# Tuning a minibinder against a winged helix-turn-helix regulator

The target is a winged helix-turn-helix transcriptional regulator from a Solirubrobacterales bacterium, or possibly one domain of it: MAVNPISPVNPISTSPPEASLENDLRTLLSHVRPVLGALKRGAPPPAVFHEAFERGSLGPRHAPVLMAVALQGDLSVSDLAEQVNLSLSTTSLLVGELSRAGLVERSEDPHDRRRTIVALNRAYREAAEAWLHERVGLFRRTLERLSPDARANFIEGWRILAEEAVSTRPDRADCEPDQPV

The starting binder has 73 residues: GRSKFERALFTVFGILFYIYFFQKNNPDKEKRKEDIREAMEFVKELLKKAPDDPAIRALLRNALLDLRDELDD

Predicted structure:
Amino acid sequence: MAVNPISPVNPISTSPPEASLENDLRTLLSHVRPVLGALKRGAPPPAVFHEAFERGSLGPRHAPVLMAVALQGDLSVSDLAEQVNLSLSTTSLLVGELSRAGLVERSEDPHDRRRTIVALNRAYREAAEAWLHERVGLFRRTLERLSPDARANFIEGWRILAEEAVSTRPDRADCEPDQPV
Amino acid sequence: GRSKFERALFTVFGILFYIYFFQKNNPDKEKRKEDIREAMEFVKELLKKAPDDPAIRALLRNALLDLRDELDD
Repeated sequence: MAVNPISPVNPISTSPPEASLENDLRTLLSHVRPVLGALKRGAPPPAVFHEAFERGSLGPRHAPVLMAVALQGDLSVSDLAEQVNLSLSTTSLLVGELSRAGLVERSEDPHDRRRTIVALNRAYREAAEAWLHERVGLFRRTLERLSPDARANFIEGWRILAEEAVSTRPDRADCEPDQPV
Repeated sequence: GRSKFERALFTVFGILFYIYFFQKNNPDKEKRKEDIREAMEFVKELLKKAPDDPAIRALLRNALLDLRDELDD
């Protein structure tokens, strides 16, 4: 049958909003499985990090401090303490343990010798970058294929999805029905 | 500075990453359980200090439940 000539600016489709939403939903859901599969297959951290954690007897409190330095670059001990919501003294202790394990290096801030700057040990930077590239590569390559406006929309959509996922988790047995006043 | 949500996210991510990836292959199951319990205590401390922000509190509660499930493994 002849194409409708009345559609001057959108010759492909003039679906109703409700039908368009349902089609978008079906399309989105058709892509869920390959994304979940890729996220589950994520490579383990480099063995050199495992060995350093075992050697230094490091634990779950050290990991966020190390992650902050690895992802955000050189940070002062006070910046780290605020980042991970720990006291300055506790953070300094954890940094010292990370330094003894060889994962980070401490130096004086050249502009303020009272400040200690924490950086990922140079020997681990290449391995950390390679691992981060692999782990975030799915998202990095996706964002690189999008225009700036499309990136903003994608990030907003992801944020909303995360909020919805958090709010619909039904097994919240620790909701603390008798919280102190 | 990072927002309070971003800081909480990085901290939770670090804790969970340690438990689910660094300790995944630890043959000493008692050490792994001890580390999971320490991680749960850390998340509980964060939850006690968390701002009255539904997203941050939900993030922390989700982490606690994930760790609890992992402890039962």

Binder helix 1 lies across a largely nonpolar target surface that includes P45, F53, P60, P64 and M67. Helix 2 meets target P60, R61 and L86, while helix 3 reaches target V166, R169 and R172.

All structures and binding effects here are computed, and none is measured. Every substitution is in the binder, and each variant is made from and compared with the baseline, the best design so far.

## 1. R57Y and L64K

In helix 3, R57 grazes target E176 and Q179, and L64 has no lasting target contact. How does R57→Y + L64→K compare with the baseline?

It probably matches it, so the baseline stays. Y57 hydrogen-bonds to the backbone of target E176 and rests against D178, while K64 only brushes target E176. Binder Y18 loses its hydrogen bond to the target L58 backbone, which may offset any gain.

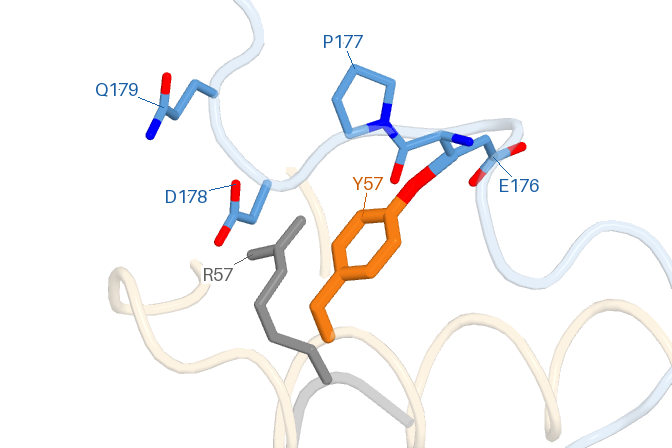
R57→Y near target E176 and D178, with the old side chain gray, the new one orange and target residues blue. Each close-up shows one of several predicted models, with close polar atoms joined by dashes; the discussion ignores those that don't recur across predictions.

## 2. E6Q and A39I

E6 in helix 1 makes no regular contact, while A39 in helix 2 sits against target P60. Would E6→Q + A39→I impair recognition?

Yes, severely, according to the prediction, and both are discarded. No reliable bound arrangement emerges. Branched isoleucine may not fit where alanine meets the proline, though its effect is not isolated.

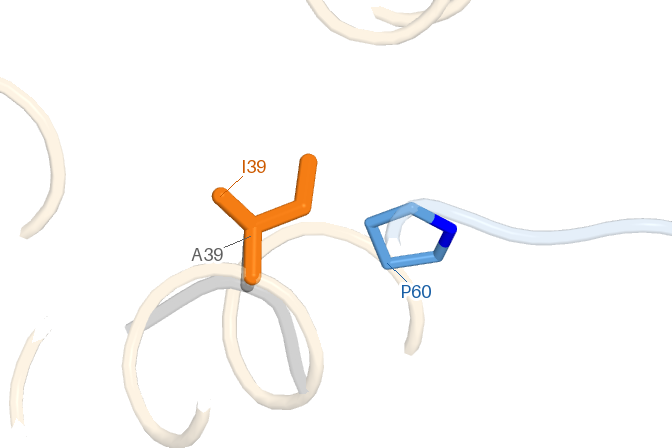
A39→I beside target P60, laid onto the baseline's pose.

## 3. Y18L and A39V

Y18 in helix 1 covers target F53, G59, P60 and A63 and hydrogen-bonds to the L58 backbone. Binder A39 also touches target P60. Does Y18→L + A39→V leave binding better or worse?

Predicted binding is far worse, and the baseline stands. The model cannot place this variant with confidence. Leucine lacks tyrosine's ring and hydroxyl, and valine may crowd the proline, so either could be responsible.

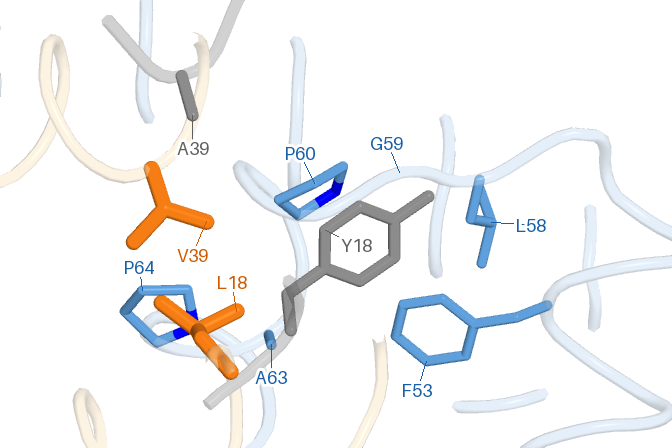
Y18→L + A39→V around target F53, L58 and P60.

## 4. F13M and F42Y

F13 in helix 1 contacts target M67, and F42 in helix 2 lies against target R61 and L86. How does F13→M + F42→Y affect the binder?

It probably outperforms the baseline, and both substitutions are carried forward. Y42 keeps the ring's contacts and adds a hydrogen bond to the target V84 backbone, while M13 only skims target M67. Binder R2 and T11 gain hydrogen bonds to target Q72 and the Q83 backbone, respectively. Adding a hydroxyl without sacrificing packing plausibly helps, but the pair shares the credit.

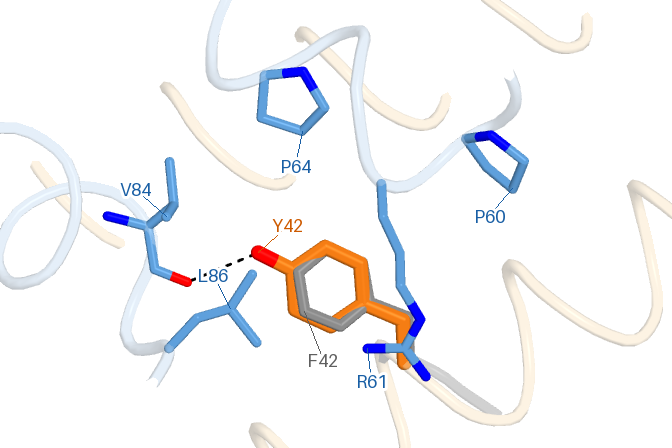
F42→Y among target R61, V84 and L86.

## 5. Y18R and R68E

Y18 occupies the patch around target F53 and P60. R68 in helix 3 forms a salt bridge with target D174 and touches C175, close to the like-charged target R172. Would Y18→R + R68→E harm recognition?

Yes, the predicted harm is large, and neither is kept. No dependable pose is found. Arginine would bring charge into a nonpolar patch, and glutamate could repel target D174.

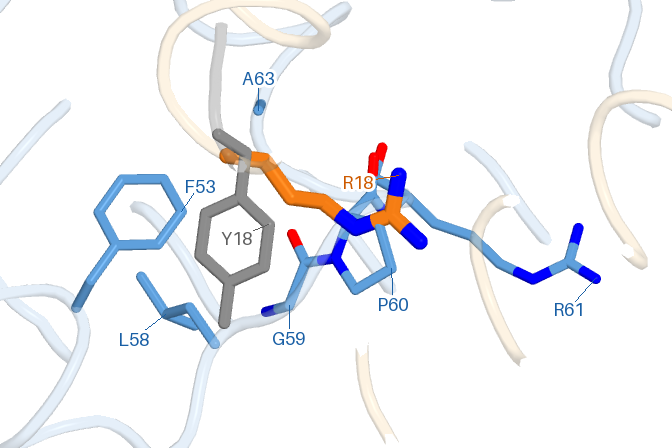
Y18→R near target F53, L58 and P60, laid onto the baseline's pose.

## 6. I15D and F22Y

In helix 1, I15 leans on target P64, and F22 nestles among target P45, F49, H50 and F53. Is binding better or worse with I15→D + F22→Y?

It is expected to be much worse, so the baseline holds. The variant has no convincing placement on the target. Burying aspartate against a proline is probably costly, and the added hydroxyl at 22 may also fit poorly.

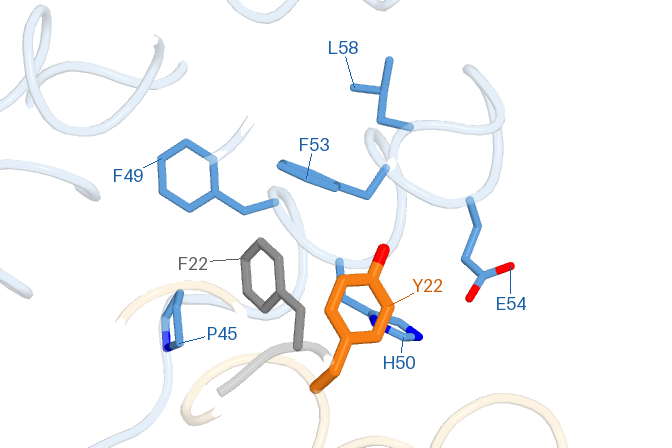
F22→Y among target P45, F49, H50 and F53.

## 7. L9A and G14A

In helix 1, L9 has no persistent target contact, and G14 scarcely reaches target A63, P64 and M67. How does L9→A + G14→A measure up?

It probably beats the baseline and takes its place. A14 now fits against target P64 and M67, while A9 stays out of contact. Binder F10 gains target M67 and A68, and binder K49 bonds to the target N85 backbone, although binder Y18, F21 and R68 give up interactions. The new methyl group at 14 may fill a small gap, and alanine also favors a helix more than glycine does.

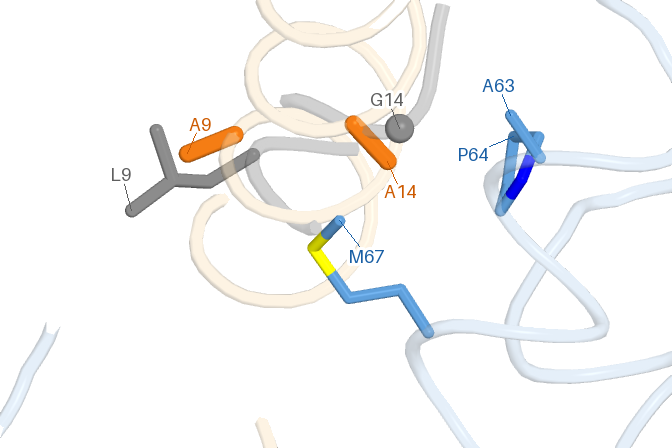
G14→A + L9→A, with target A63, P64 and M67.

## 8. F5R and L65F

F5 in helix 1 does not regularly meet the target, while L65 in helix 3 lies along target R169 and R172. Would F5→R + L65→F weaken recognition?

No, predicted recognition stays about steady, and the baseline is unchanged. R5 finds no partner, and F65 retains only target R169. Binder F21 gains target R135 as binder F10 loses target L71. The larger ring appears tolerated without adding useful packing.

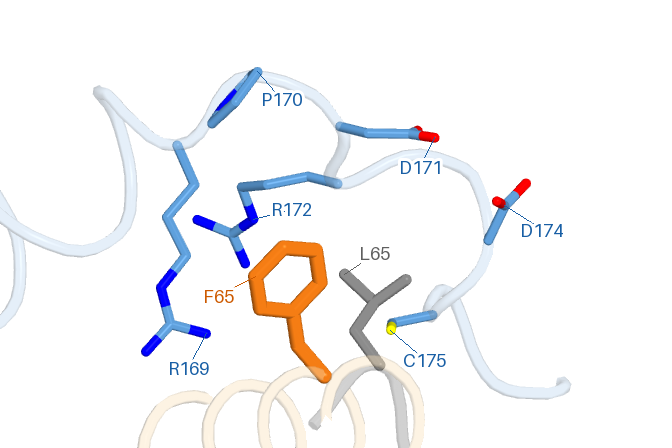
L65→F near target R169 and R172.

## 9. F17D and N62D

F17 in helix 1 presses against target W131 and R135. N62 in helix 3 hydrogen-bonds to the target V166 backbone and touches R169 and R172. With F17→D + N62→D, is the target held more or less tightly?

More tightly, in the prediction, and both substitutions join the baseline. D17 forms a salt bridge with target R135. D62 forms one with target R169, bonds to it through the backbone and contacts V166. Along helix 1, M13, A14 and I15 gain packing, while F10 and T11 lose some contacts. Pairing each arginine with an acid seems to outweigh the lost ring, though neither substitution is tested alone.

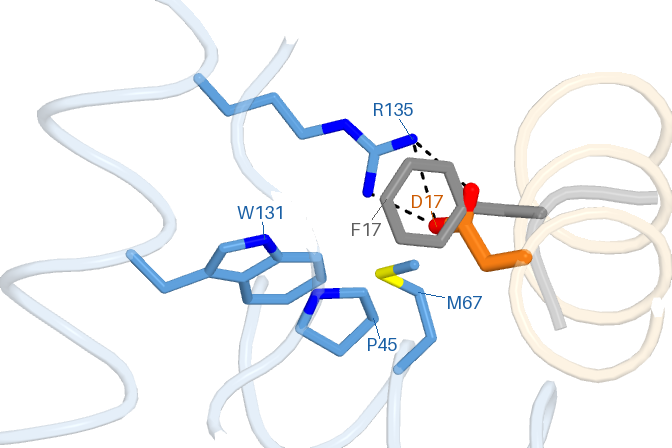
F17→D beside target W131 and R135.

## 10. D17N and D62Y

D17 and D62 pair with target R135 and R169, respectively. How does D17→N + D62→Y fare against the baseline?

It probably falls far short, so the aspartates stay. N17 hardly reaches target M67 and R135. Y62 bonds to the target V166 backbone and contacts V166, R169 and D171, but both salt bridges vanish, along with packing by binder L47, A58 and L64. Asparagine is nearly the same size as aspartate, which suggests that charge matters, although tyrosine's bulk could also disturb helix 3.

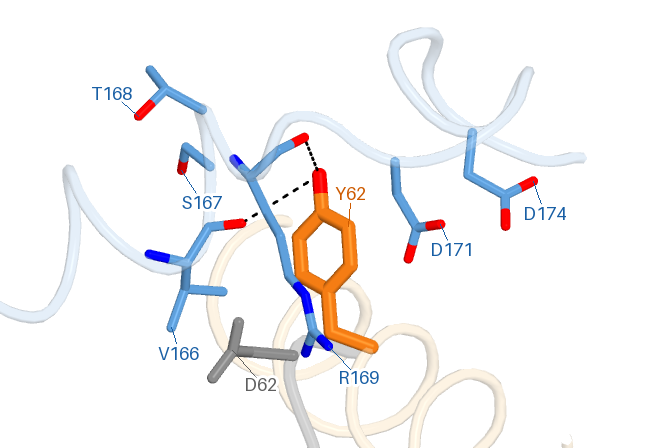
D62→Y near target V166, R169 and D171.

## 11. I15V and R68K

I15 touches target P64, and R68 now forms salt bridges with target D171 and D174. Would I15→V + R68→K impair recognition?

No, modelled recognition is about level, and the baseline remains. V15 still contacts target P64, so a smaller nonpolar group seems sufficient. K68 loses the salt bridges and merely grazes target C175 and Q179, suggesting that those bridges contribute little.

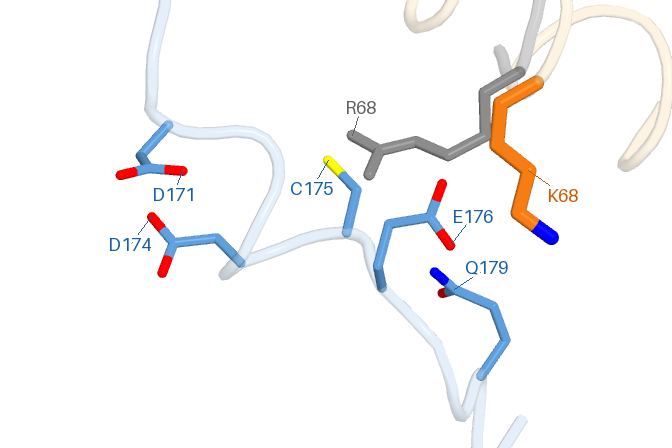
R68→K near target D171, D174 and C175.

## 12. F21G and Y42D

F21 in helix 1 covers target P44 and P45. Y42 lies against target R61 and L86 and bonds to the V84 backbone. Is binding better or worse after F21→G + Y42→D?

Computed binding is far worse, and both are dropped. G21 hardly meets target P45, and D42 touches only target R61, without a salt bridge. Binder E38 and E45 also lose their bridges to that arginine. Removing both rings likely costs too much packing, and another acid may upset the existing charge pairs.

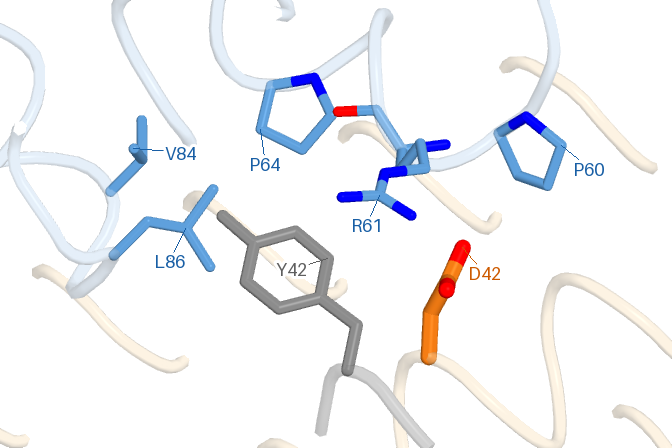
Y42→D among target R61, V84 and L86.

## 13. K48E and R68W

K48 in helix 2 has no stable target contact, while R68 pairs with target D171 and D174. What does K48→E + R68→W do relative to the baseline?

It probably performs about equally and is not adopted. E48 remains out of contact, and W68 rests on target R172 and C175. Binder D69 gains a salt bridge to target R172, while binder L47, L64 and L65 lose some packing. Position 68 again seems not to need its charge pairs.

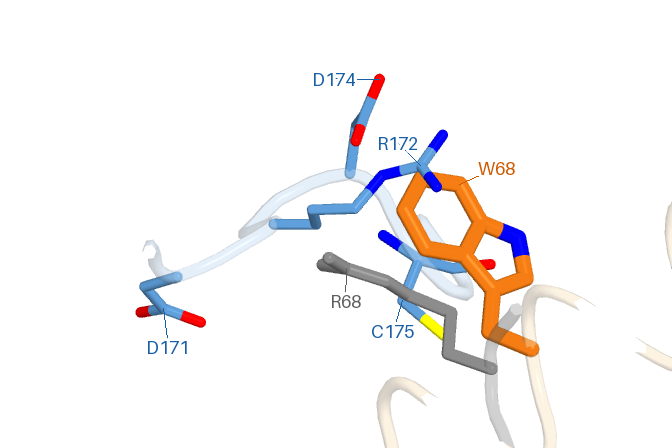
R68→W near target D171, R172, D174 and C175.

## 14. M13Y and Y42M

M13 now touches target R135, while Y42 engages target R61, V84 and L86. Would M13→Y + Y42→M hurt recognition?

Yes, recognition is predicted to decline, and the baseline is retained. Y13 contacts target M67 and hydrogen-bonds to R135, but M42 keeps only target R61. Binder A14, I15 and Y18 also lose interactions, despite some gains for F10 and Y18. Methionine probably cannot replace the ring and hydroxyl at 42, though the bulkier Y13 may contribute by shifting helix 1.

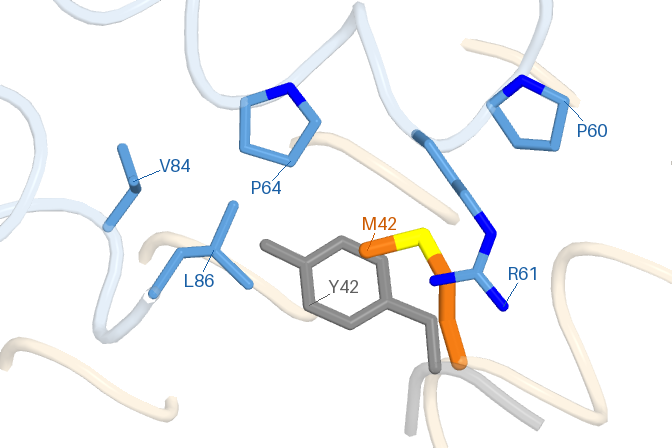
Y42→M beside target R61, V84 and L86.

## 15. F10R and M40T

F10 in helix 1 contacts target L71, and M40 in helix 2 has no consistent target partner. Does F10→R + M40→T leave binding better or worse?

Neither: predicted binding looks about equal, so the baseline continues. R10 still touches target L71 and adds a hydrogen bond to Q83, while T40 stays clear of the target. Arginine's long aliphatic stem may stand in for the ring.

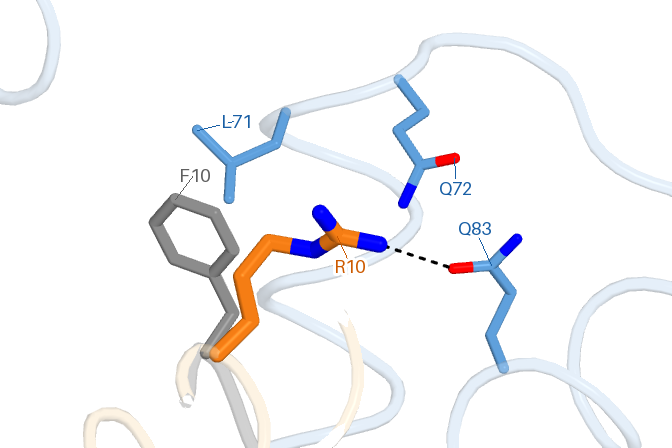
F10→R near target L71 and Q83.

## 16. A39D and L65N

A39 sits against target P60, and L65 now lies among target R169, D171, R172 and C175. How does A39→D + L65→N compare with the baseline?

It probably does far worse and is set aside. No trustworthy complex is predicted. Aspartate would push a larger, charged group against the proline, and asparagine would give up leucine's nonpolar surface. Either could explain the loss.

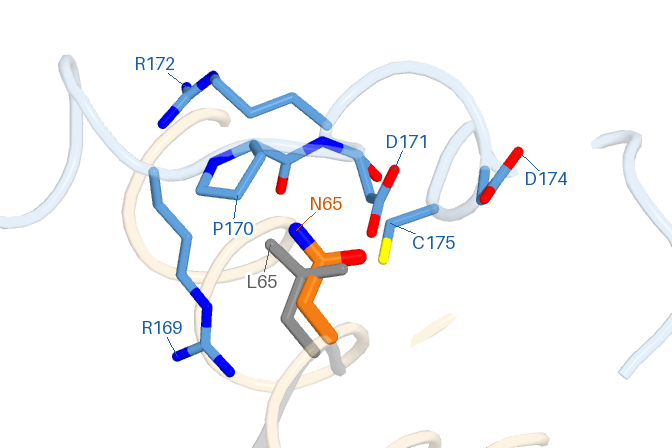
L65→N near target R169, D171, R172 and C175, laid onto the baseline's pose.

## What this target wants from a binder

The best design comes from variant 9 and carries L9→A + F13→M + G14→A + F17→D + F42→Y + N62→D. It is predicted to be far better than the start, with a confidently modelled interface.

Its sequence is: GRSKFERAAFTVMAILDYIYFFQKNNPDKEKRKEDIREAMEYVKELLKKAPDDPAIRALLRDALLDLRDELDD

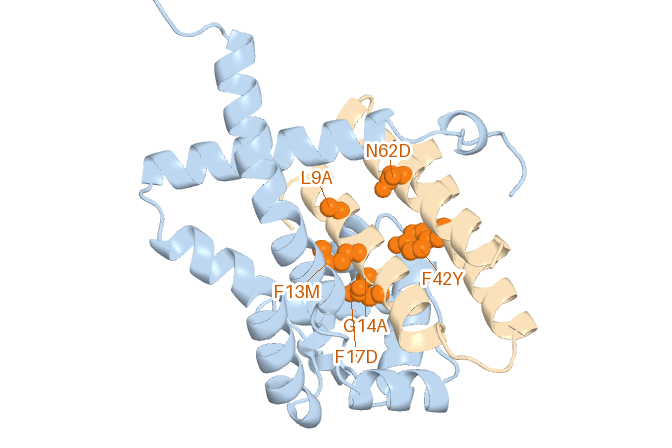
The whole final complex, with the target pale blue, the binder pale orange and side chains that differ from the start as orange spheres.

Substitutions come in pairs, so preferences at single positions are inferences. The predictions favor aromatic side chains at binder 18, 21 and 22 over the target surface formed by P44, P45, F53 and P60. They favor tyrosine at binder 42, where it can both lie against target R61 and L86 and bond to the V84 backbone. Close to the target's prolines, they favor compact nonpolar groups: alanine at binder 14 and 39, and isoleucine or valine at 15.

Around this core, the predictions favor acids facing the target's arginines: binder D17 with R135, binder D62 with R169, and the original binder E38 and E45 with R61. There is more latitude at binder 10, which accepts phenylalanine or arginine, at 65, which accepts leucine or phenylalanine, and at 68, which accepts arginine, lysine or tryptophan.

The predictions argue against enlarging binder A39, stripping the rings from 18, 21 or 42, putting charge at 15 or 18, and giving up the aspartates at 17 and 62 together.